# Minibinder design review: pyridoxamine 5'-phosphate oxidase N-terminal domain-containing protein

The target is a pyridoxamine 5'-phosphate oxidase N-terminal domain-containing protein from Anaerolineaceae.

Target sequence: MEHTPVTLPPWAQKAQFINLTTFRRNGQAVPTPVWFVAHEGRLYVMTNIQSGKAKRIRATGKARVAPSDVHGNPLGEFVEVRARPVEDESLRRALDAAFDRKYGIQRKIISLVANLRARQTGAPMYFIELELLDTPR

Starting binder: MTKKEIKKELLKKFLKDLSKIFQELYDASKKAGDYPDPPEYYWAAEYYLNRRGYTIEQFVEELKKVQ

Every structure and binding outcome here comes from computation, and none from experiment.

## Y35->F

Y35->F leaves computed binding about where it was. In the binder's loop, Y35 rests against target N48 and Q50, while phenylalanine keeps only N48. The hydroxyl and the Q50 contact seem to add little at this stage, and the starting design remains the incumbent.

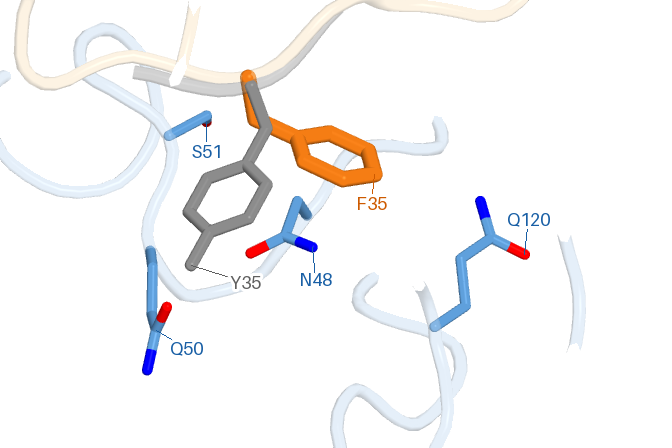
Binder Y35->F, with the old side chain gray, the new one orange and target N48, Q50, S51 and Q120 blue. Throughout, dashed lines are the polar contacts of just the one model drawn; only those that persist from model to model count as bonds in the text.

## F22->Y

F22->Y ranks worse than the incumbent. F22, on the binder's first helix, lies against target V113, and the tyrosine candidate cannot be placed reliably. A plausible cause is the cost of burying a hydroxyl against a nonpolar surface.

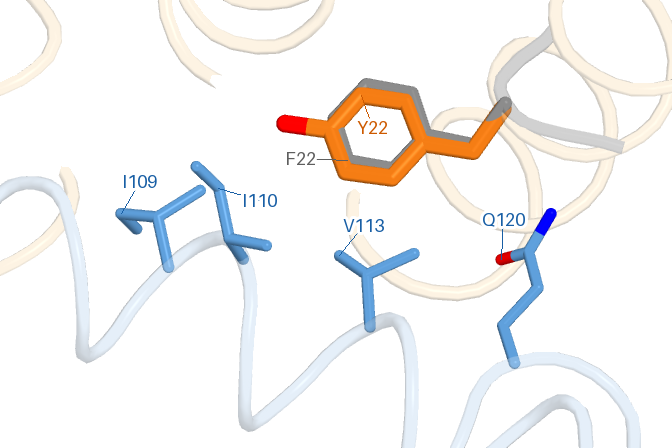
Binder F22->Y with target I109, I110, V113 and Q120.

## D37->E

The calculation is largely indifferent to D37->E, so D37 stays. Either acid in this binder loop hydrogen-bonds to target T47 and forms a salt bridge with K53. The longer glutamate also leans on target V34 and K53 without evident benefit, suggesting that the shared carboxylate is what matters.

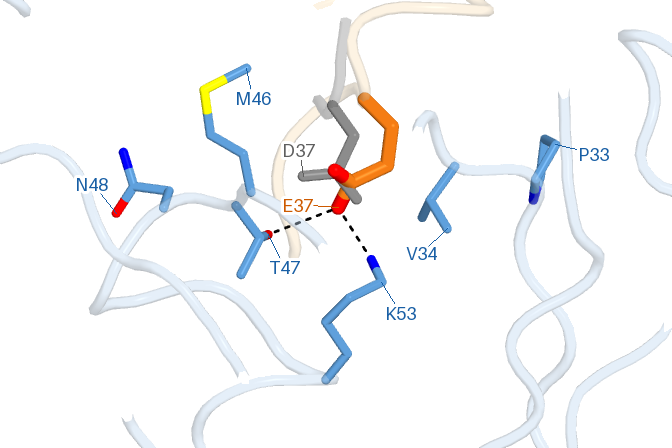
Binder D37->E with target P33, V34, M46, T47, N48 and K53.

## V60->K

V60->K is computed to be unfavorable and is dropped. V60, on the binder's third helix, meets target I105 and I109. With lysine the modelled complex becomes uncertain, perhaps because these isoleucines offer nothing to compensate for burying a charge.

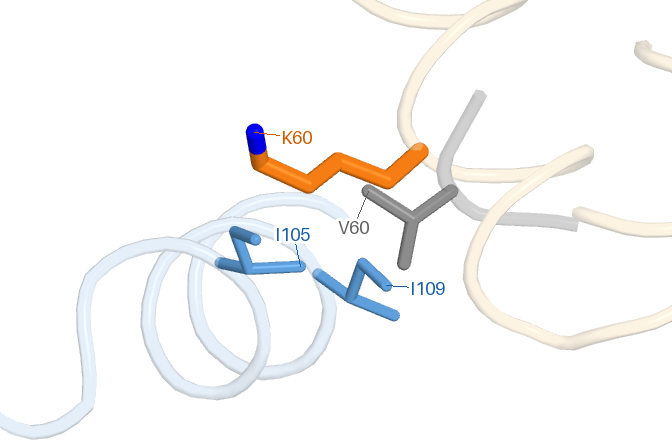
Binder V60->K with target I105 and I109.

## L18->F

L18->F gives a poorer predicted binder. Leucine on the binder's first helix touches target V113, whereas the candidate has no dependable binding geometry. Both side chains are hydrophobic, so the ring's bulk or rigidity is the likelier problem.

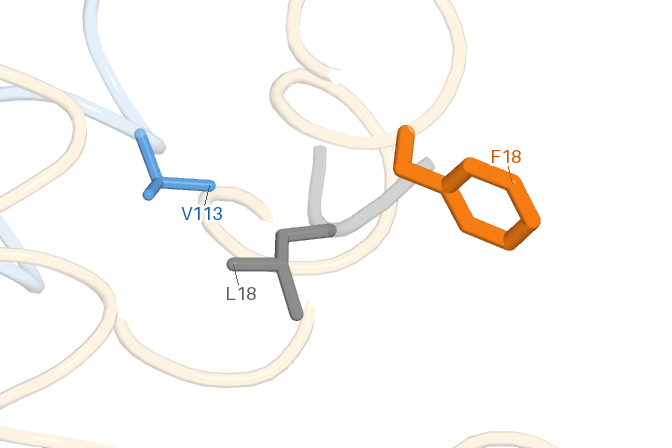
Binder L18->F, overlaid on the incumbent's pose, with target V113.

## L15->F + Y41->F + L63->S

L15->F + Y41->F + L63->S ranks about level with the incumbent and is not adopted. Binder F15 keeps the leucine's contact with target L116 and adds L112. Binder F41 meets target I110 as tyrosine does, while S63 gives up the leucine's contact with target L112. A gain may offset a loss, or each change may simply matter little.

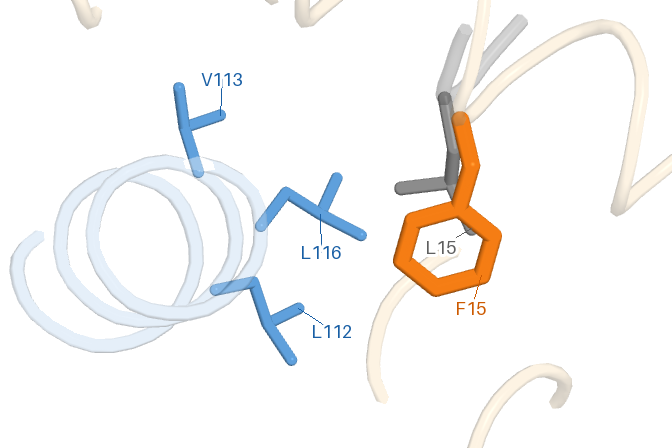
Binder L15->F with target L112, V113 and L116.

## D34->H

Computed binding goes down with D34->H. The aspartate in the binder's loop hydrogen-bonds to the backbone of target G52, and no trustworthy placement emerges with histidine. A compact carboxylate probably suits that backbone site better than a bulkier, mostly neutral ring.

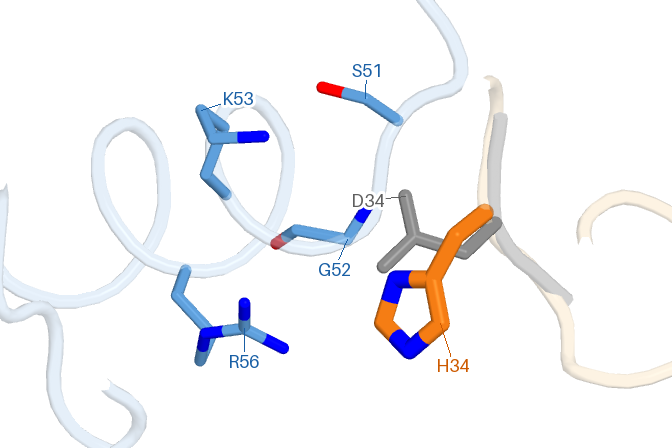
Binder D34->H, overlaid on the incumbent's pose, with target S51, G52, K53 and R56.

## P38->R

P38->R is disfavored by the calculation, leaving the starting design as incumbent. P38, early in the binder's second helix, sits against target W35. The candidate's contacts are unresolved, but a long, charged side chain may be a poor substitute for proline's compact ring beside tryptophan.

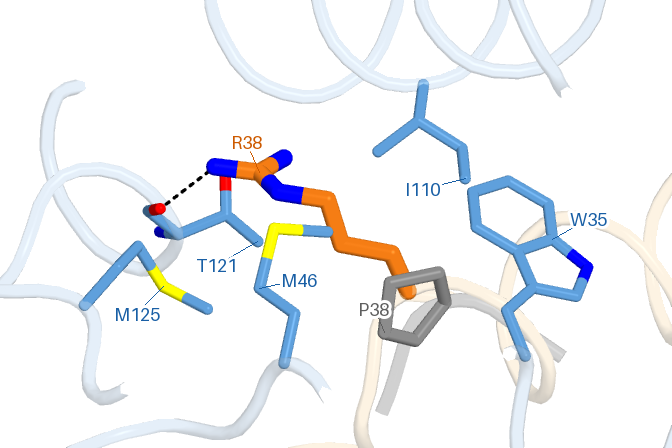
Binder P38->R with target W35, M46, I110, T121 and M125.

## I56->V

I56->V ranks better and becomes the incumbent. Valine on the binder's third helix retains isoleucine's contact with target I109. Elsewhere, binder Y42 now reaches target I109 and binder V60 reaches target L112. Trimming one carbon may let the binder settle more closely around this hydrophobic target helix.

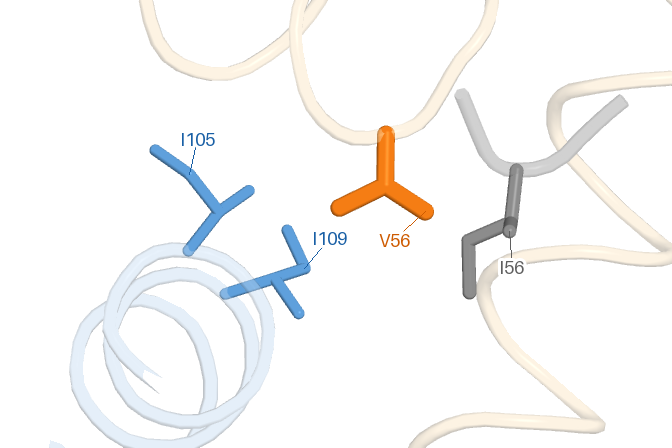
Binder I56->V with target I105 and I109.

## K20->D

With K20->D, computed binding goes up, and the change is carried forward. Neither residue at this position on the binder's first helix holds a consistent target contact, so contacts do not explain the gain. Reversing the charge near target R117 may improve longer-range electrostatics.

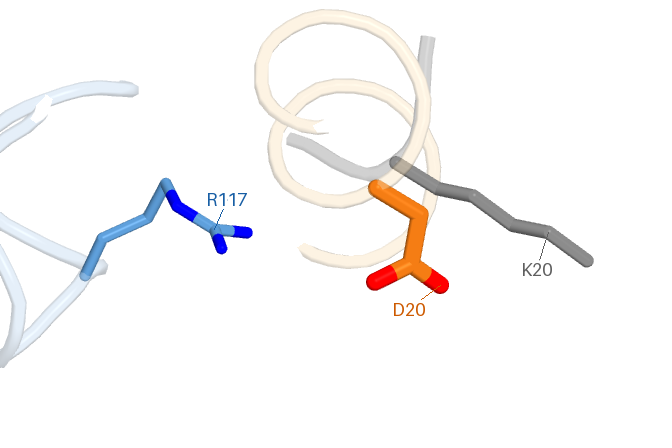
Binder K20->D with target R117.

## L18->M + P38->M + L63->Q

L18->M + P38->M + L63->Q ranks worse and is set aside. Binder M18 still meets target V113, and M38 keeps target W35 while adding I110. Binder Q63 loses the leucine's marginal touch on target L112. Binder F14 and L15 also gain contacts with target V113 and L112, respectively. The added packing does not account for the decline. Losing proline's rigidity might, although no single change is isolated.

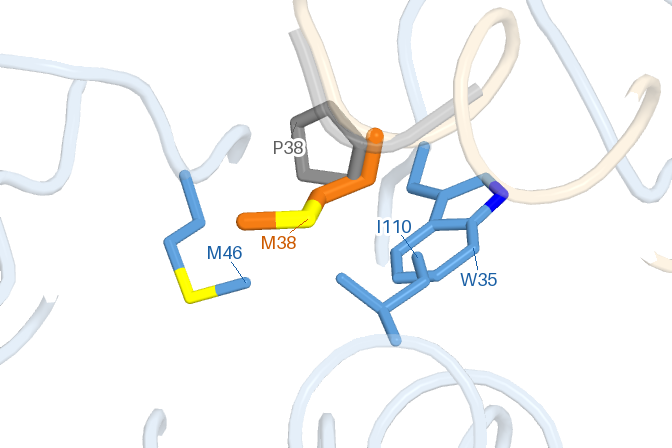
Binder P38->M with target W35, M46 and I110.

## S19->A + Y26->N + P38->K

S19->A + Y26->N + P38->K is a far poorer predicted binder. In the incumbent, S19, Y26 and P38 touch target R117, T121 and W35, respectively, but the candidate finds no convincing docked arrangement. Lysine at 38 echoes the unfavorable arginine there, though losing the Y26 ring could also contribute.

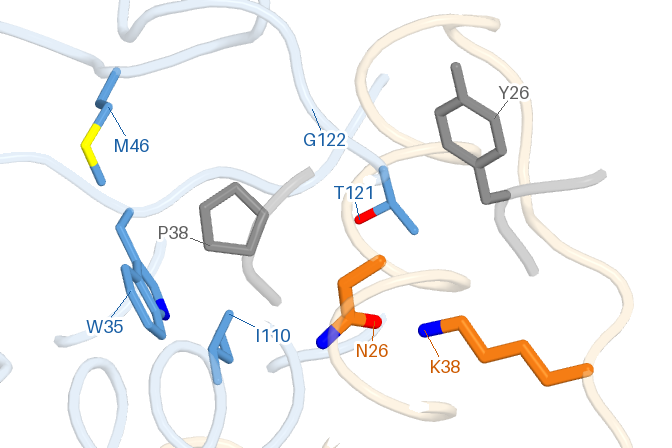
Binder P38->K + Y26->N, overlaid on the incumbent's pose, with target W35, M46, I110, T121 and G122.

## W43->E

W43->E is computed to be roughly neutral, and the incumbent stands. Tryptophan on the binder's second helix lies across target loop residues V70 and H71. Glutamate keeps the V70 contact and hydrogen-bonds to H71, apparently an even trade of aromatic surface for a polar interaction.

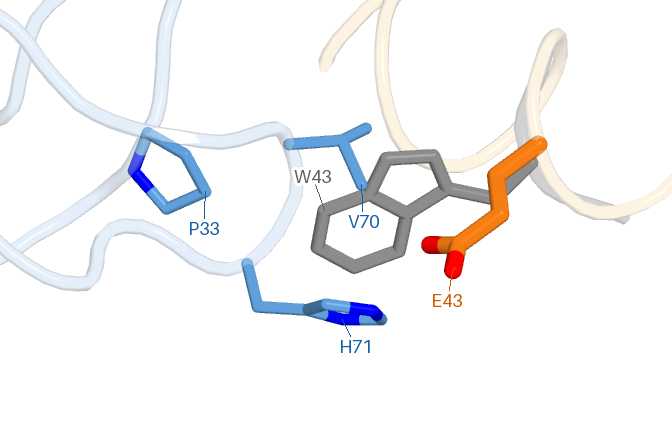
Binder W43->E with target P33, V70 and H71.

## S19->A + W43->E + K64->E

The calculation favors S19->A + W43->E + K64->E, which becomes the incumbent. Binder A19 keeps serine's contact with target R117 and adds L116, while E43 touches target V70 but loses H71. On the binder's third helix, E64 forms a salt bridge with target K108, where lysine has no stable partner. Since W43->E alone is neutral, the salt bridge or alanine's helix preference more likely explains the gain, but neither change is tested alone.

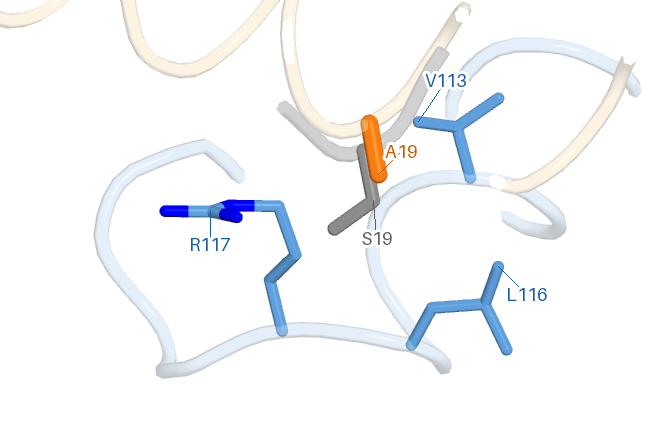
Binder S19->A with target V113, L116 and R117.

## D20->L + D34->E + P39->E

Computed binding drops sharply with D20->L + D34->E + P39->E. The incumbent's D20 now has a salt bridge with target R117, which leucine forfeits. Binder E34 preserves the hydrogen bond to the target G52 backbone and adds contact with S51.

Binder P39 nestles among target F17, V34 and W35. Glutamate loses F17, although it hydrogen-bonds to the W35 backbone and binder Y42 gains contact with W35. The lost salt bridge and a charge in a nonpolar pocket are both plausible causes.

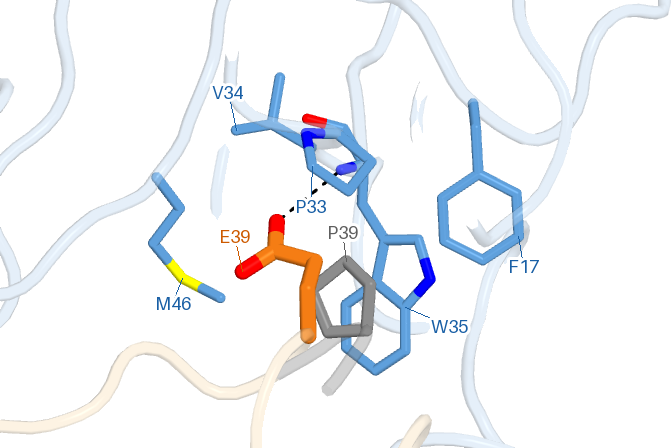
Binder P39->E with target F17, P33, V34, W35 and M46.

## K16->E

K16->E is a better predicted binder and is kept. Lysine on the binder's first helix only grazes target L116. Glutamate rests against L116 and makes both a backbone hydrogen bond and a salt bridge with target R117. Turning likely repulsion into attraction appears to outweigh the contact lost between binder A19 and target L116.

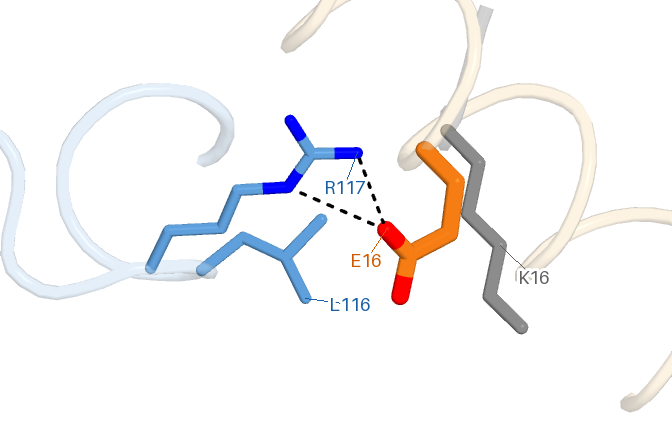
Binder K16->E with target L116 and R117.

## K16->E + S19->A + K20->D + W43->E + I56->V + K64->E

The best design overall carries these changes. It ranks far better than the start, and its interface is predicted with confidence.

Final binder: MTKKEIKKELLKKFLEDLADIFQELYDASKKAGDYPDPPEYYEAAEYYLNRRGYTVEQFVEELEKVQ

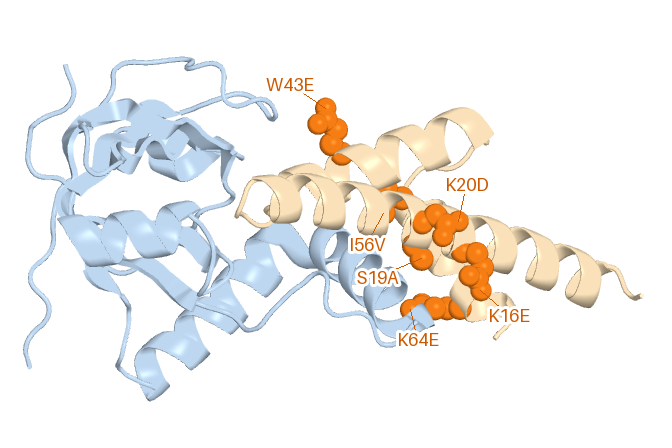
The final complex, with the target pale blue, the binder pale orange and side chains that differ from the start as orange spheres.

## What the predictions favor

The predictions favor closely fitting hydrophobic side chains along the target helix from I105 to L116, supplied by binder L15, L18, F22, Y41, Y42, V56, F59 and V60. Valine is preferred to isoleucine at 56, while an aromatic ring at 18, a hydroxyl on F22 and lysine at 60 are each disfavored.

Binder P38 and P39 cover target W35, with P39 also reaching F17 and V34. Nearby, the binder loop is suited by aspartate at 34, facing the target G52 backbone, and either acid at 37, facing target T47 and K53. Binder position 35 tolerates phenylalanine, and 43 accepts tryptophan or glutamate.

Around this core, the calculation favors acids opposite the target's basic residues: binder E16 and D20 for target R117 and, less certainly, binder E64 for target K108. It argues against lysine at those positions and against replacing either proline. Every candidate lacking P38 or P39 ranks worse, although only P38->R is tested alone.